Redesigning a minibinder against the UPF0125 protein HN866_01360

The target was the UPF0125 protein HN866_01360 from Gammaproteobacteria bacterium. Everything reported here about structure and binding was computed, not measured.

Target sequence: MFDILFYYTDSDKIKSIVFKVKEGCTIHDFVLLNNLSVVIPKMNYNNYKIGVFGKIKKPDYIIKENDRLELYSPITIDPKIRRKNIATSR

The starting design was a 69-residue minibinder.

Starting binder sequence: GKRETVTFTIPADGTGIVKGIPVHLNLDDDYSPLQHDEKTDTFILIKSVSPDDSTDDPNIYRVTAIIQQ

A model of the two together, with the target as the first chain:
């Protein structure tokens, strides 16, 4: 087992919680075992993602010692910006 | 920690500076990654992006972000 730091936002305040994580634990396992959808405000009704050091990770990503886990919230992007960039890169 | 909301402009290429701290904007993901400047121990969270209505320049975006130290 190792300690992992999990960052999230609560009313625009950046907060953190330390969790104990078992080797081989995925992000999916981490969310379920720690009941994050109940513990973290707004996680249940927002399209949040979880990432590591600024990169979104899939639920099957295996958490590594020294990872910093982060809960990401959606950006509000003005539709005028997206309309101008309709031919987006892939 | 000290927290404030700032509004600033950033070029459309997504590279800017706020309060001397580099900021990177990536619109390909609809999510705001948590940015951390280790030198100042400052977190930056982008909340919104819009055209800069003070000009007609399509290469300038207006950004609202949370800065926390």
């Amino acid at each position: 087992m190792f300690d992992i730091l999990f960052y999230y936002t609560d009313s625009d305040k950046i907060k953190s919680i330390v969790f104990k994580v078992k080797e081989g634990c995925t992000i999916h396992d981490f969310v379920l075992l720690n009941n994050l959808s109940v513990v973290i405000p707004k996680m249940n009704y927002n399209n949040y993602k979880i990432g590591v050091f600024g990169k979104i990770k899939k639920p099957d990503y295996i958490i590594k010692e020294n990872d910093r886990l982060e809960l990401y919230s959606p950006i509000t992007i003005d539709p005028k910006i997206r309309r101008k960039n309709i031919a987006t890169s892939r | 920690g000290k927290r404030e909301t700032v509004t600033f402009t950033i070029p459309a290429d997504g590279t800017g500076i706020v309060k001397g701290i580099p900021v990177h904007l990536n619109l390909d993901d609809d999510y705001s990654p948590l940015q951390h400047d280790e030198k100042t121990d400052t977190f930056i969270l982008i909340k919104s992006v819009s055209p800069d209505d003070s000009t007609d320049d399509p290469n300038i975006y207006r950004v609202t972000a949370i800065i926390q130290q």

In its predicted pose, the binder met the target through three regions. The first was a loop, L27 to L34. Here binder Y31 lay among target residues Y48, K49, I56, Y72, S73 and P74 and made a hydrogen bond to the backbone of N47, while D30 formed a salt bridge with target R82. The second was strand 5, where the backbones of K47 and V49 hydrogen-bonded with target T76 and D78, F43 packed on Y7 and I14, and the K47 side chain formed a salt bridge with D12. The third was a pair of flanking strands: R3 on strand 1 packed against target K13, and I66 and Q68 on strand 6 reached D12 and I14. In each round below, swaps were made to the best design so far, called the template.

1. The first round made one swap, P33K, in the binder's contact loop. With P33K, the predicted affinity of the binder for the target rose. P33 had packed on target G54 and Y72; K33 packed on I56 and Y72 instead. Elsewhere, binder Y31 gained a hydrogen bond to N47, while F43 lost its contact with I14. The longer, flexible lysine chain probably reached more of the target surface than the compact proline. P33K was carried into the template.

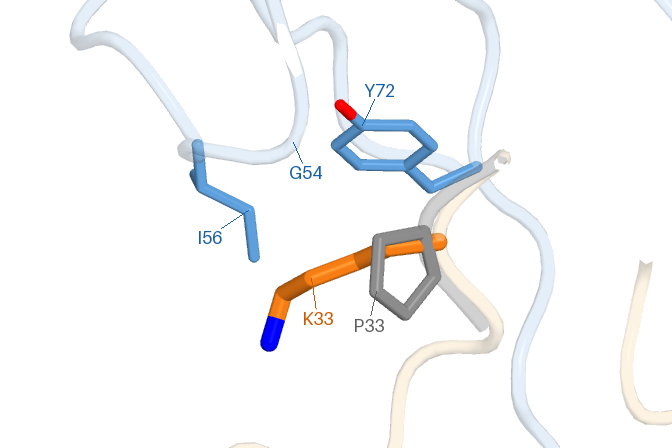
Close-up of P33K, with the old side chain in gray, the new one in orange and target residues G54, I56 and Y72 in blue. Throughout, dashed lines are the polar contacts of just the one model drawn; only those that persist from model to model count as bonds in the text.

2. This round combined K33R in the loop, H36N on strand 4 and K47M on strand 5. Following these swaps, the binder was predicted to bind the target far more weakly. In the template, K33 packed on I56 and Y72, H36 packed on target R68, and K47 paired with the acidic D12. None of the three replacements could be placed reliably against the target. Methionine offers D12 neither a charge nor a hydrogen bond, which may have contributed, but the three swaps came together and the loss cannot be assigned to one of them. The template was unchanged.

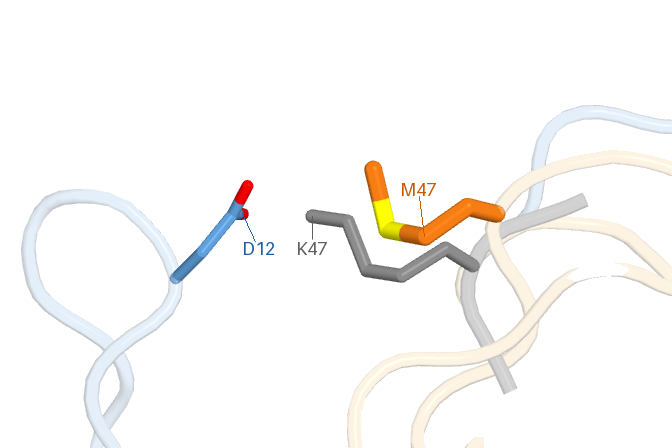
Close-up of K47M laid onto the earlier design's pose, with target residue D12.

3. Two swaps were made here: R3D on strand 1 and Y31F in the loop. Swapping them in left the binder a far stronger binder of the target, by prediction. R3 had sat against target K13, positive beside positive; D3 kept that contact with an opposite charge and added a hydrogen bond to the backbone of I14. F31 gave up the tyrosine's hydrogen bonds to N47 and its contact with I56, but still packed on N47, Y48, K49, Y72, S73 and P74. Binder I66 also gained contact with I14. The relief of charge repulsion at K13 is a likely contributor, though the two swaps were not separated. Both entered the template.

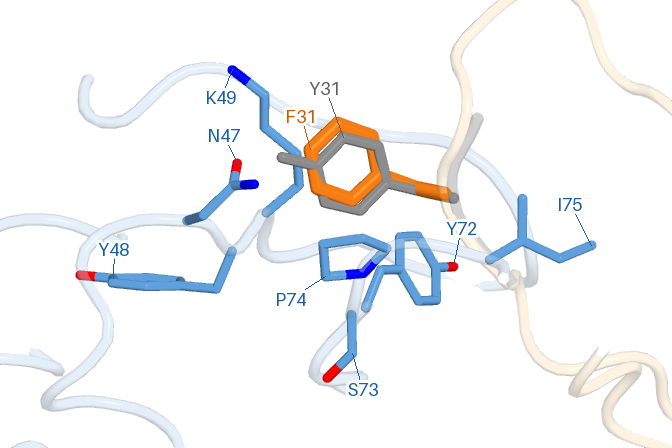
Close-up of Y31F, with target residues N47, Y48, K49, Y72, S73, P74 and I75.

4. The single swap was D30Y, in the loop beside the position 31 aromatic. The interaction made by the D30Y variant was predicted to keep about the strength of the template. D30 had held a salt bridge with target R82, which Y30 could not form. In exchange, Y30 packed on I77, and the backbone hydrogen bond between position 30 and I75 survived. H36 lost its contact with R68. A charged contact seems to have been traded for a greasy one of similar worth. With no gain, D30 stayed in the template.

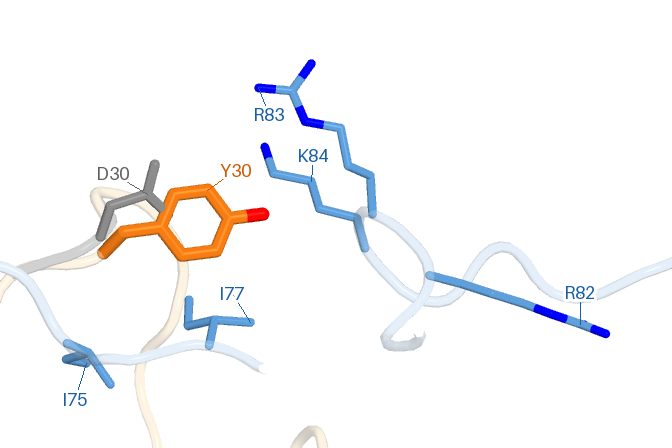
Close-up of D30Y, with target residues I75, I77, R82, R83 and K84.

5. This round paired T5S on strand 1 with I46V on strand 5. T5S and I46V against the template: far weaker, as predicted. T5 had only grazed target D12, and S5 made no lasting contact. I46 had packed on I75, and V46 still did. The visible losses were in the loop, where L27 came away from I77 and D29 from I56. The contacts at the two swapped positions do not explain so large a drop, and the pair was not split. The template was kept.

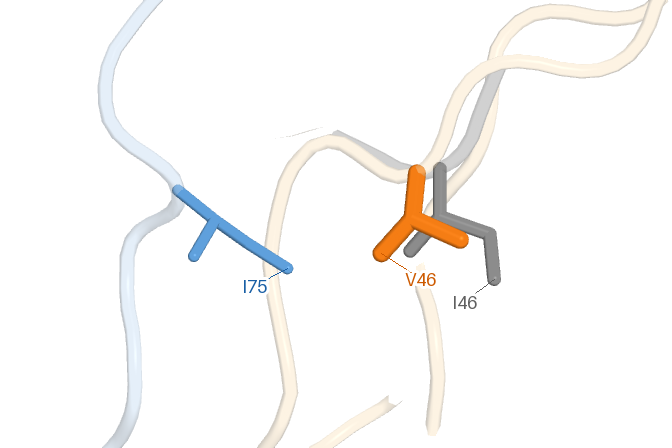
Close-up of I46V, with target residue I75.

6. Three swaps were combined: P11K on strand 1, D30Y in the loop and S50E on strand 5. With them, the predicted affinity of the binder for the target fell. Position 11 touched nothing on the target before or after. Y30 again exchanged the salt bridge with R82 for packing on I77, a change that had been about neutral alone. S50 had packed on target D78, and E50 lost that contact; two negative charges would be expected to repel there. F31 gained I56, but L27 lost I77, H36 lost R68 and P51 lost K80. Suspicion falls on S50E, although P11K was not tested apart from it. The template did not change.

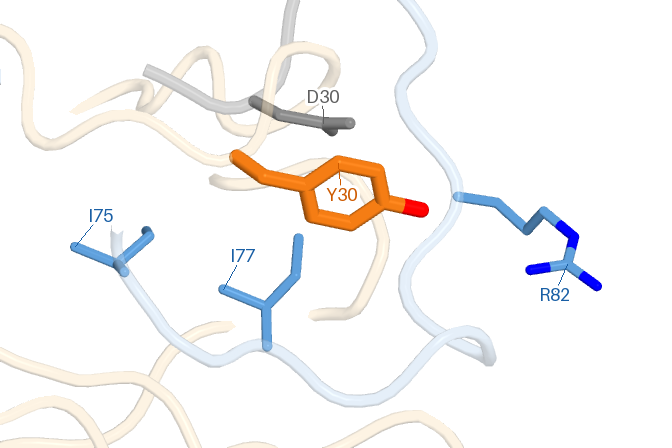
Close-up of D30Y, with target residues I75, I77 and R82.

7. Two strand 5 swaps were made together, F43Q and V49R. Following them, the binder was predicted to bind far more weakly. F43 had packed on target Y7 and R68, and V49 had packed on I81 while its backbone hydrogen-bonded with T76 and D78. Neither new side chain settled into a dependable position. Both swaps replaced a hydrophobic side chain with a polar or charged one, which probably suited these contacts poorly, but their shares cannot be told apart. The template stood.

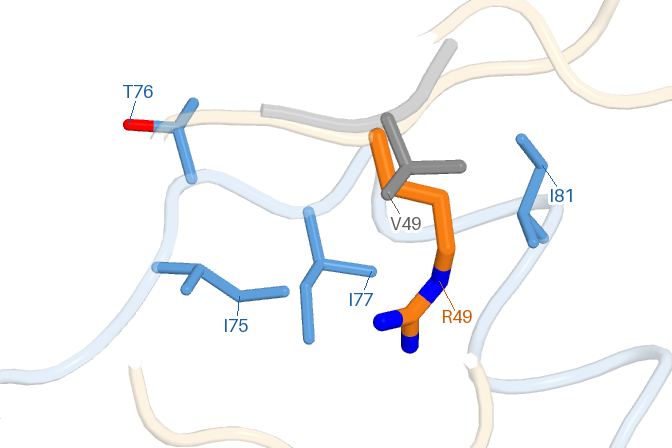
Close-up of V49R, with target residues I75, T76, I77 and I81.

8. This round tested K47Q alone, on strand 5. Swapping it in left the binder, by prediction, about as good a binder of the target. K47 had packed on D12 and formed a salt bridge with it. Q47 replaced that with a hydrogen bond to D12, and the backbone hydrogen bond with T76 remained. A polar side chain that can still hydrogen-bond to the acid appears to be enough here, even without a positive charge. K47 was retained in the template.

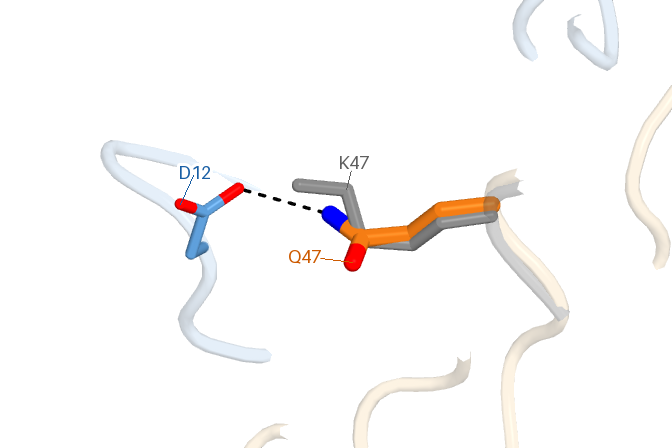
Close-up of K47Q, with target residue D12.

9. The swaps were F31L and S32V, neighbors in the loop, and F43V on strand 5. The interaction made by this variant was predicted to lose a great deal of strength against the template. F31 had spread over N47, Y48, K49, Y72, S73 and P74, S32 had a backbone hydrogen bond with S73, and F43 had packed on Y7 and R68. None of the new residues had a trustworthy placement. Two aromatic rings were lost at once, which may have stripped away too much contact area, but this round alone cannot say which swap mattered. The template was left as it was.

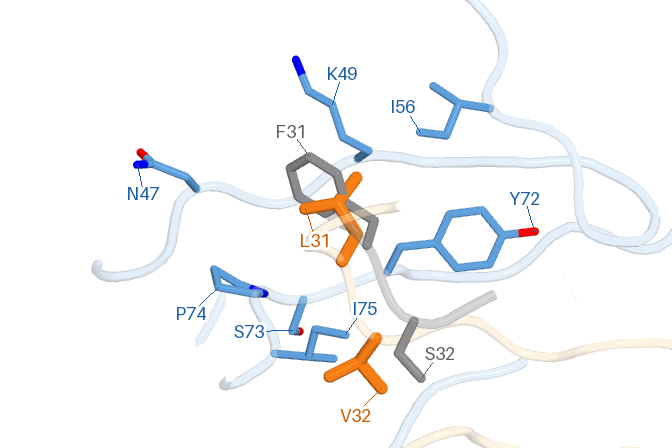
Close-up of F31L and S32V, with target residues N47, K49, I56, Y72, S73, P74 and I75.

10. D30E and F31Q in the loop were joined by F43W on strand 5. The three against the template: far weaker, by prediction. D30 had bridged to R82, F31 had covered the N47 to K49 and Y72 to P74 surface, and F43 had packed on Y7 and R68. All three replacements lacked a reliable position. Glutamine is a poor stand-in for an aromatic ring on a packed surface, so F31Q may have hurt, but the swaps were not separated here. The template remained in place.

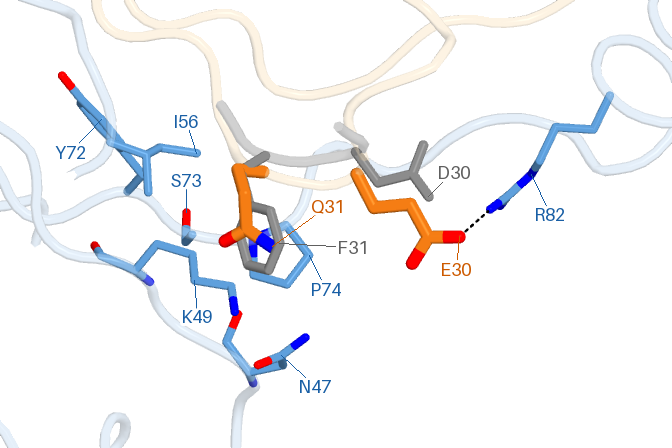
Close-up of F31Q and D30E, with target residues N47, K49, I56, Y72, S73, P74 and R82.

11. I46H was made alone, on strand 5. With I46H, the predicted affinity of the binder for the target fell sharply. I46 had packed on target I75, one hydrophobic side chain against another. H46 could not be placed with confidence. Histidine is more polar than isoleucine and probably a poor partner for I75. I46 stayed in the template.

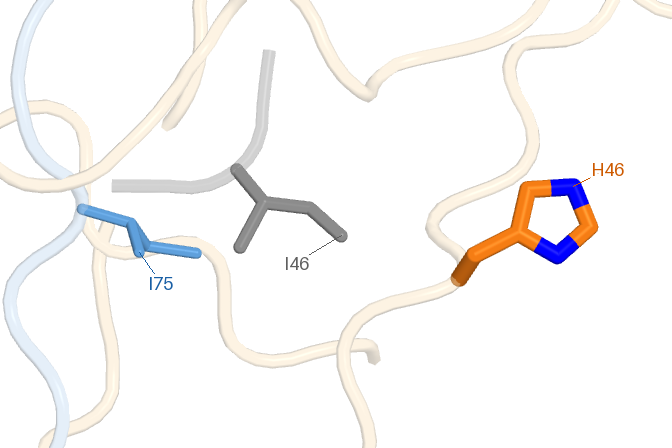
Close-up of I46H laid onto the earlier design's pose, with target residue I75.

12. F31L was tested by itself in the loop. Following F31L, the binder was predicted to bind the target about as strongly as before. Leucine gave up contact with N47 and Y48 but held K49, Y72, S73 and P74 and gained I56, while binder L45 gained I14. A hydrophobic side chain here seems to suffice without a ring. It follows that F31L alone is unlikely to explain the collapse in round 9, where S32V and F43V came with it. F31 was kept in the template.

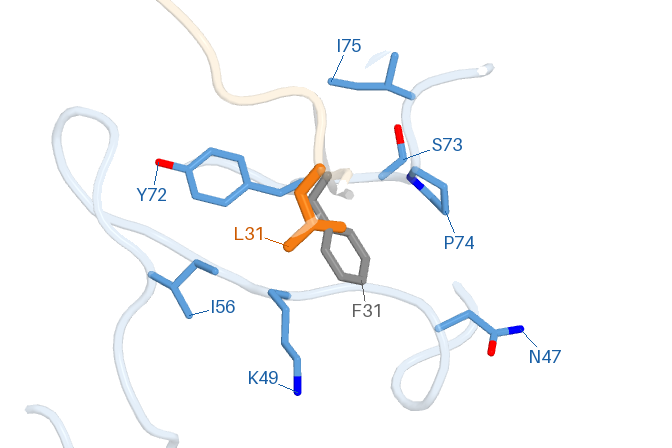
Close-up of F31L, with target residues N47, K49, I56, Y72, S73, P74 and I75.

13. F43W was tested by itself on strand 5. Swapping it in left the binder a far weaker binder of the target, by prediction. W43 still packed on Y7 and R68, as F43 had. The losses lay around it: D3 lost its hydrogen bond to the backbone of I14, H36 lost R68, and K47 lost its packing on D12. The larger tryptophan perhaps displaced its neighbors. This swap alone could account for the failure of round 10. The template was unchanged.

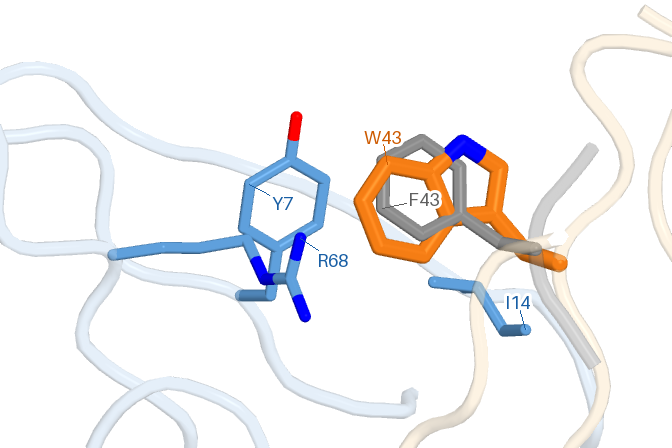
Close-up of F43W, with target residues Y7, I14 and R68.

14. This round combined K39E and P58Q, both in loops, with L45V on strand 5. The interaction made by this variant was predicted to gain strength over the template. Positions 39 and 58 had no lasting contact with the target before or after. L45 had only brushed T9 and I14, whereas V45 packed on both. L34 also gained R68, while K47 lost its packing on D12. The smaller valine may have fitted this spot better, but the other two swaps cannot be ruled out as contributors. All three were carried into the template.

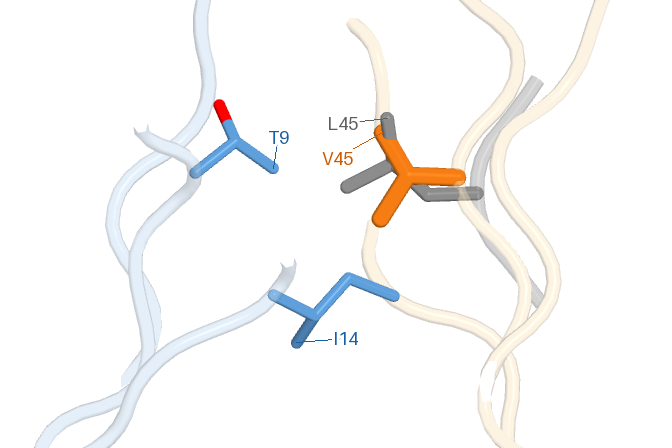
Close-up of L45V, with target residues T9 and I14.

15. D28M was made in the loop. D28M against the template: far weaker, as predicted. D28 had no steady contact with the target, and M28 gained three, with I81, R82 and N85. At the same time, L27 lost I77 and D29 lost I56. The new contacts evidently did not pay for what was lost, though the contact changes alone do not fully explain so large a fall. D28 stayed in the template.

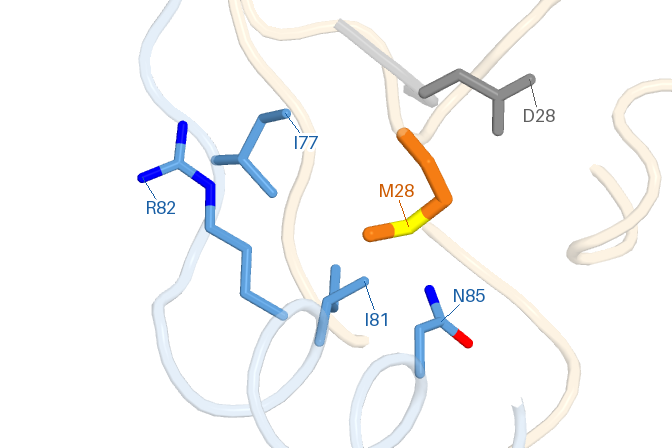
Close-up of D28M, with the old binder laid onto the new pose and target residues I77, I81, R82 and N85.

16. Three loop swaps were made together: L27M, S32Y and L34W. With them, the predicted affinity of the binder for the target fell steeply. L27 had packed on I77, S32 had packed on I75 and shared a backbone hydrogen bond with S73, and L34 had packed on Y7, I14, R68 and E70. None of the replacements was placed dependably. S32Y and L34W added considerable bulk to a closely packed loop, a plausible cause, but no single swap can be blamed. The template from round 14 therefore stood as the overall best.

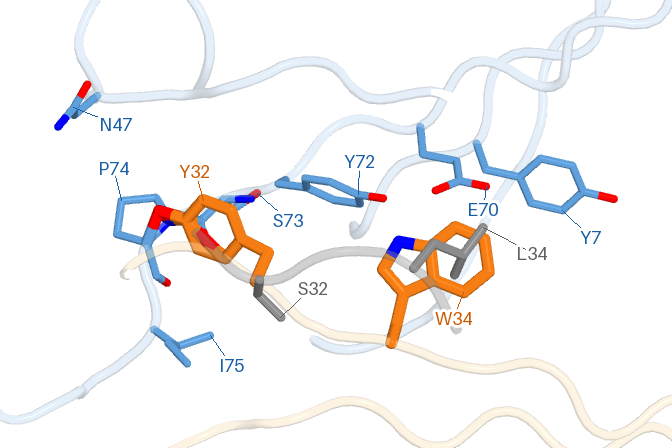
Close-up of L34W and S32Y, with target residues Y7, N47, E70, Y72, S73, P74 and I75.

The final design carried R3D, Y31F, P33K, K39E, L45V and P58Q, and was predicted to bind far more strongly than the start.

Final binder sequence: GKDETVTFTIPADGTGIVKGIPVHLNLDDDFSKLQHDEETDTFIVIKSVSPDDSTDDQNIYRVTAIIQQ

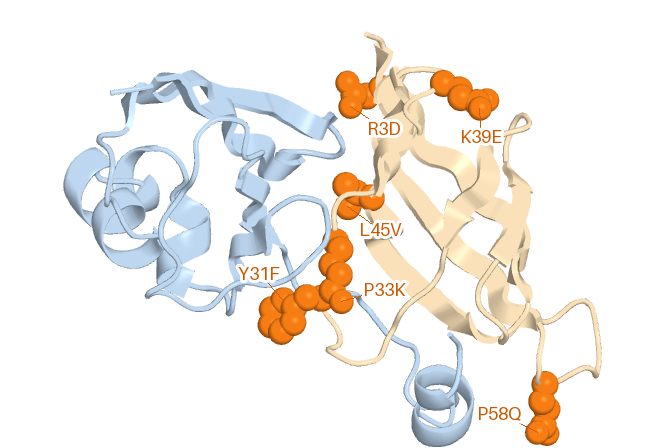
The whole final complex, with the target in pale blue, the binder in pale orange and the side chains that differ from the start as orange spheres.

What this target wants from a binder, as far as the predictions go, is a hydrophobic core with polar or charged groups matched around it. They favor a hydrophobic side chain at position 31, against K49, Y72, S73 and P74; phenylalanine and leucine did about equally well. They favor phenylalanine at 43, against Y7 and R68: tryptophan alone was far weaker, and glutamine and valine failed in company. Isoleucine at 46 is best kept against I75, since histidine alone was costly and valine failed alongside T5S. Valine at 45 came with a gain, though not in isolation.

Around that core, charge should be matched to the target. Aspartate at 3 suits K13, with the caveat that it arrived with Y31F. Position 47 wants a side chain that can bond to D12, and lysine and glutamine served equally. Lysine at 33 improved on proline, while position 30 tolerated either aspartate or tyrosine. The predictions advise against methionine at 28, and give weaker warnings, drawn from combined swaps, against glutamate at 50 near D78, arginine at 49, and added bulk at 32 and 34. New contacts are worth having only if the neighboring ones survive.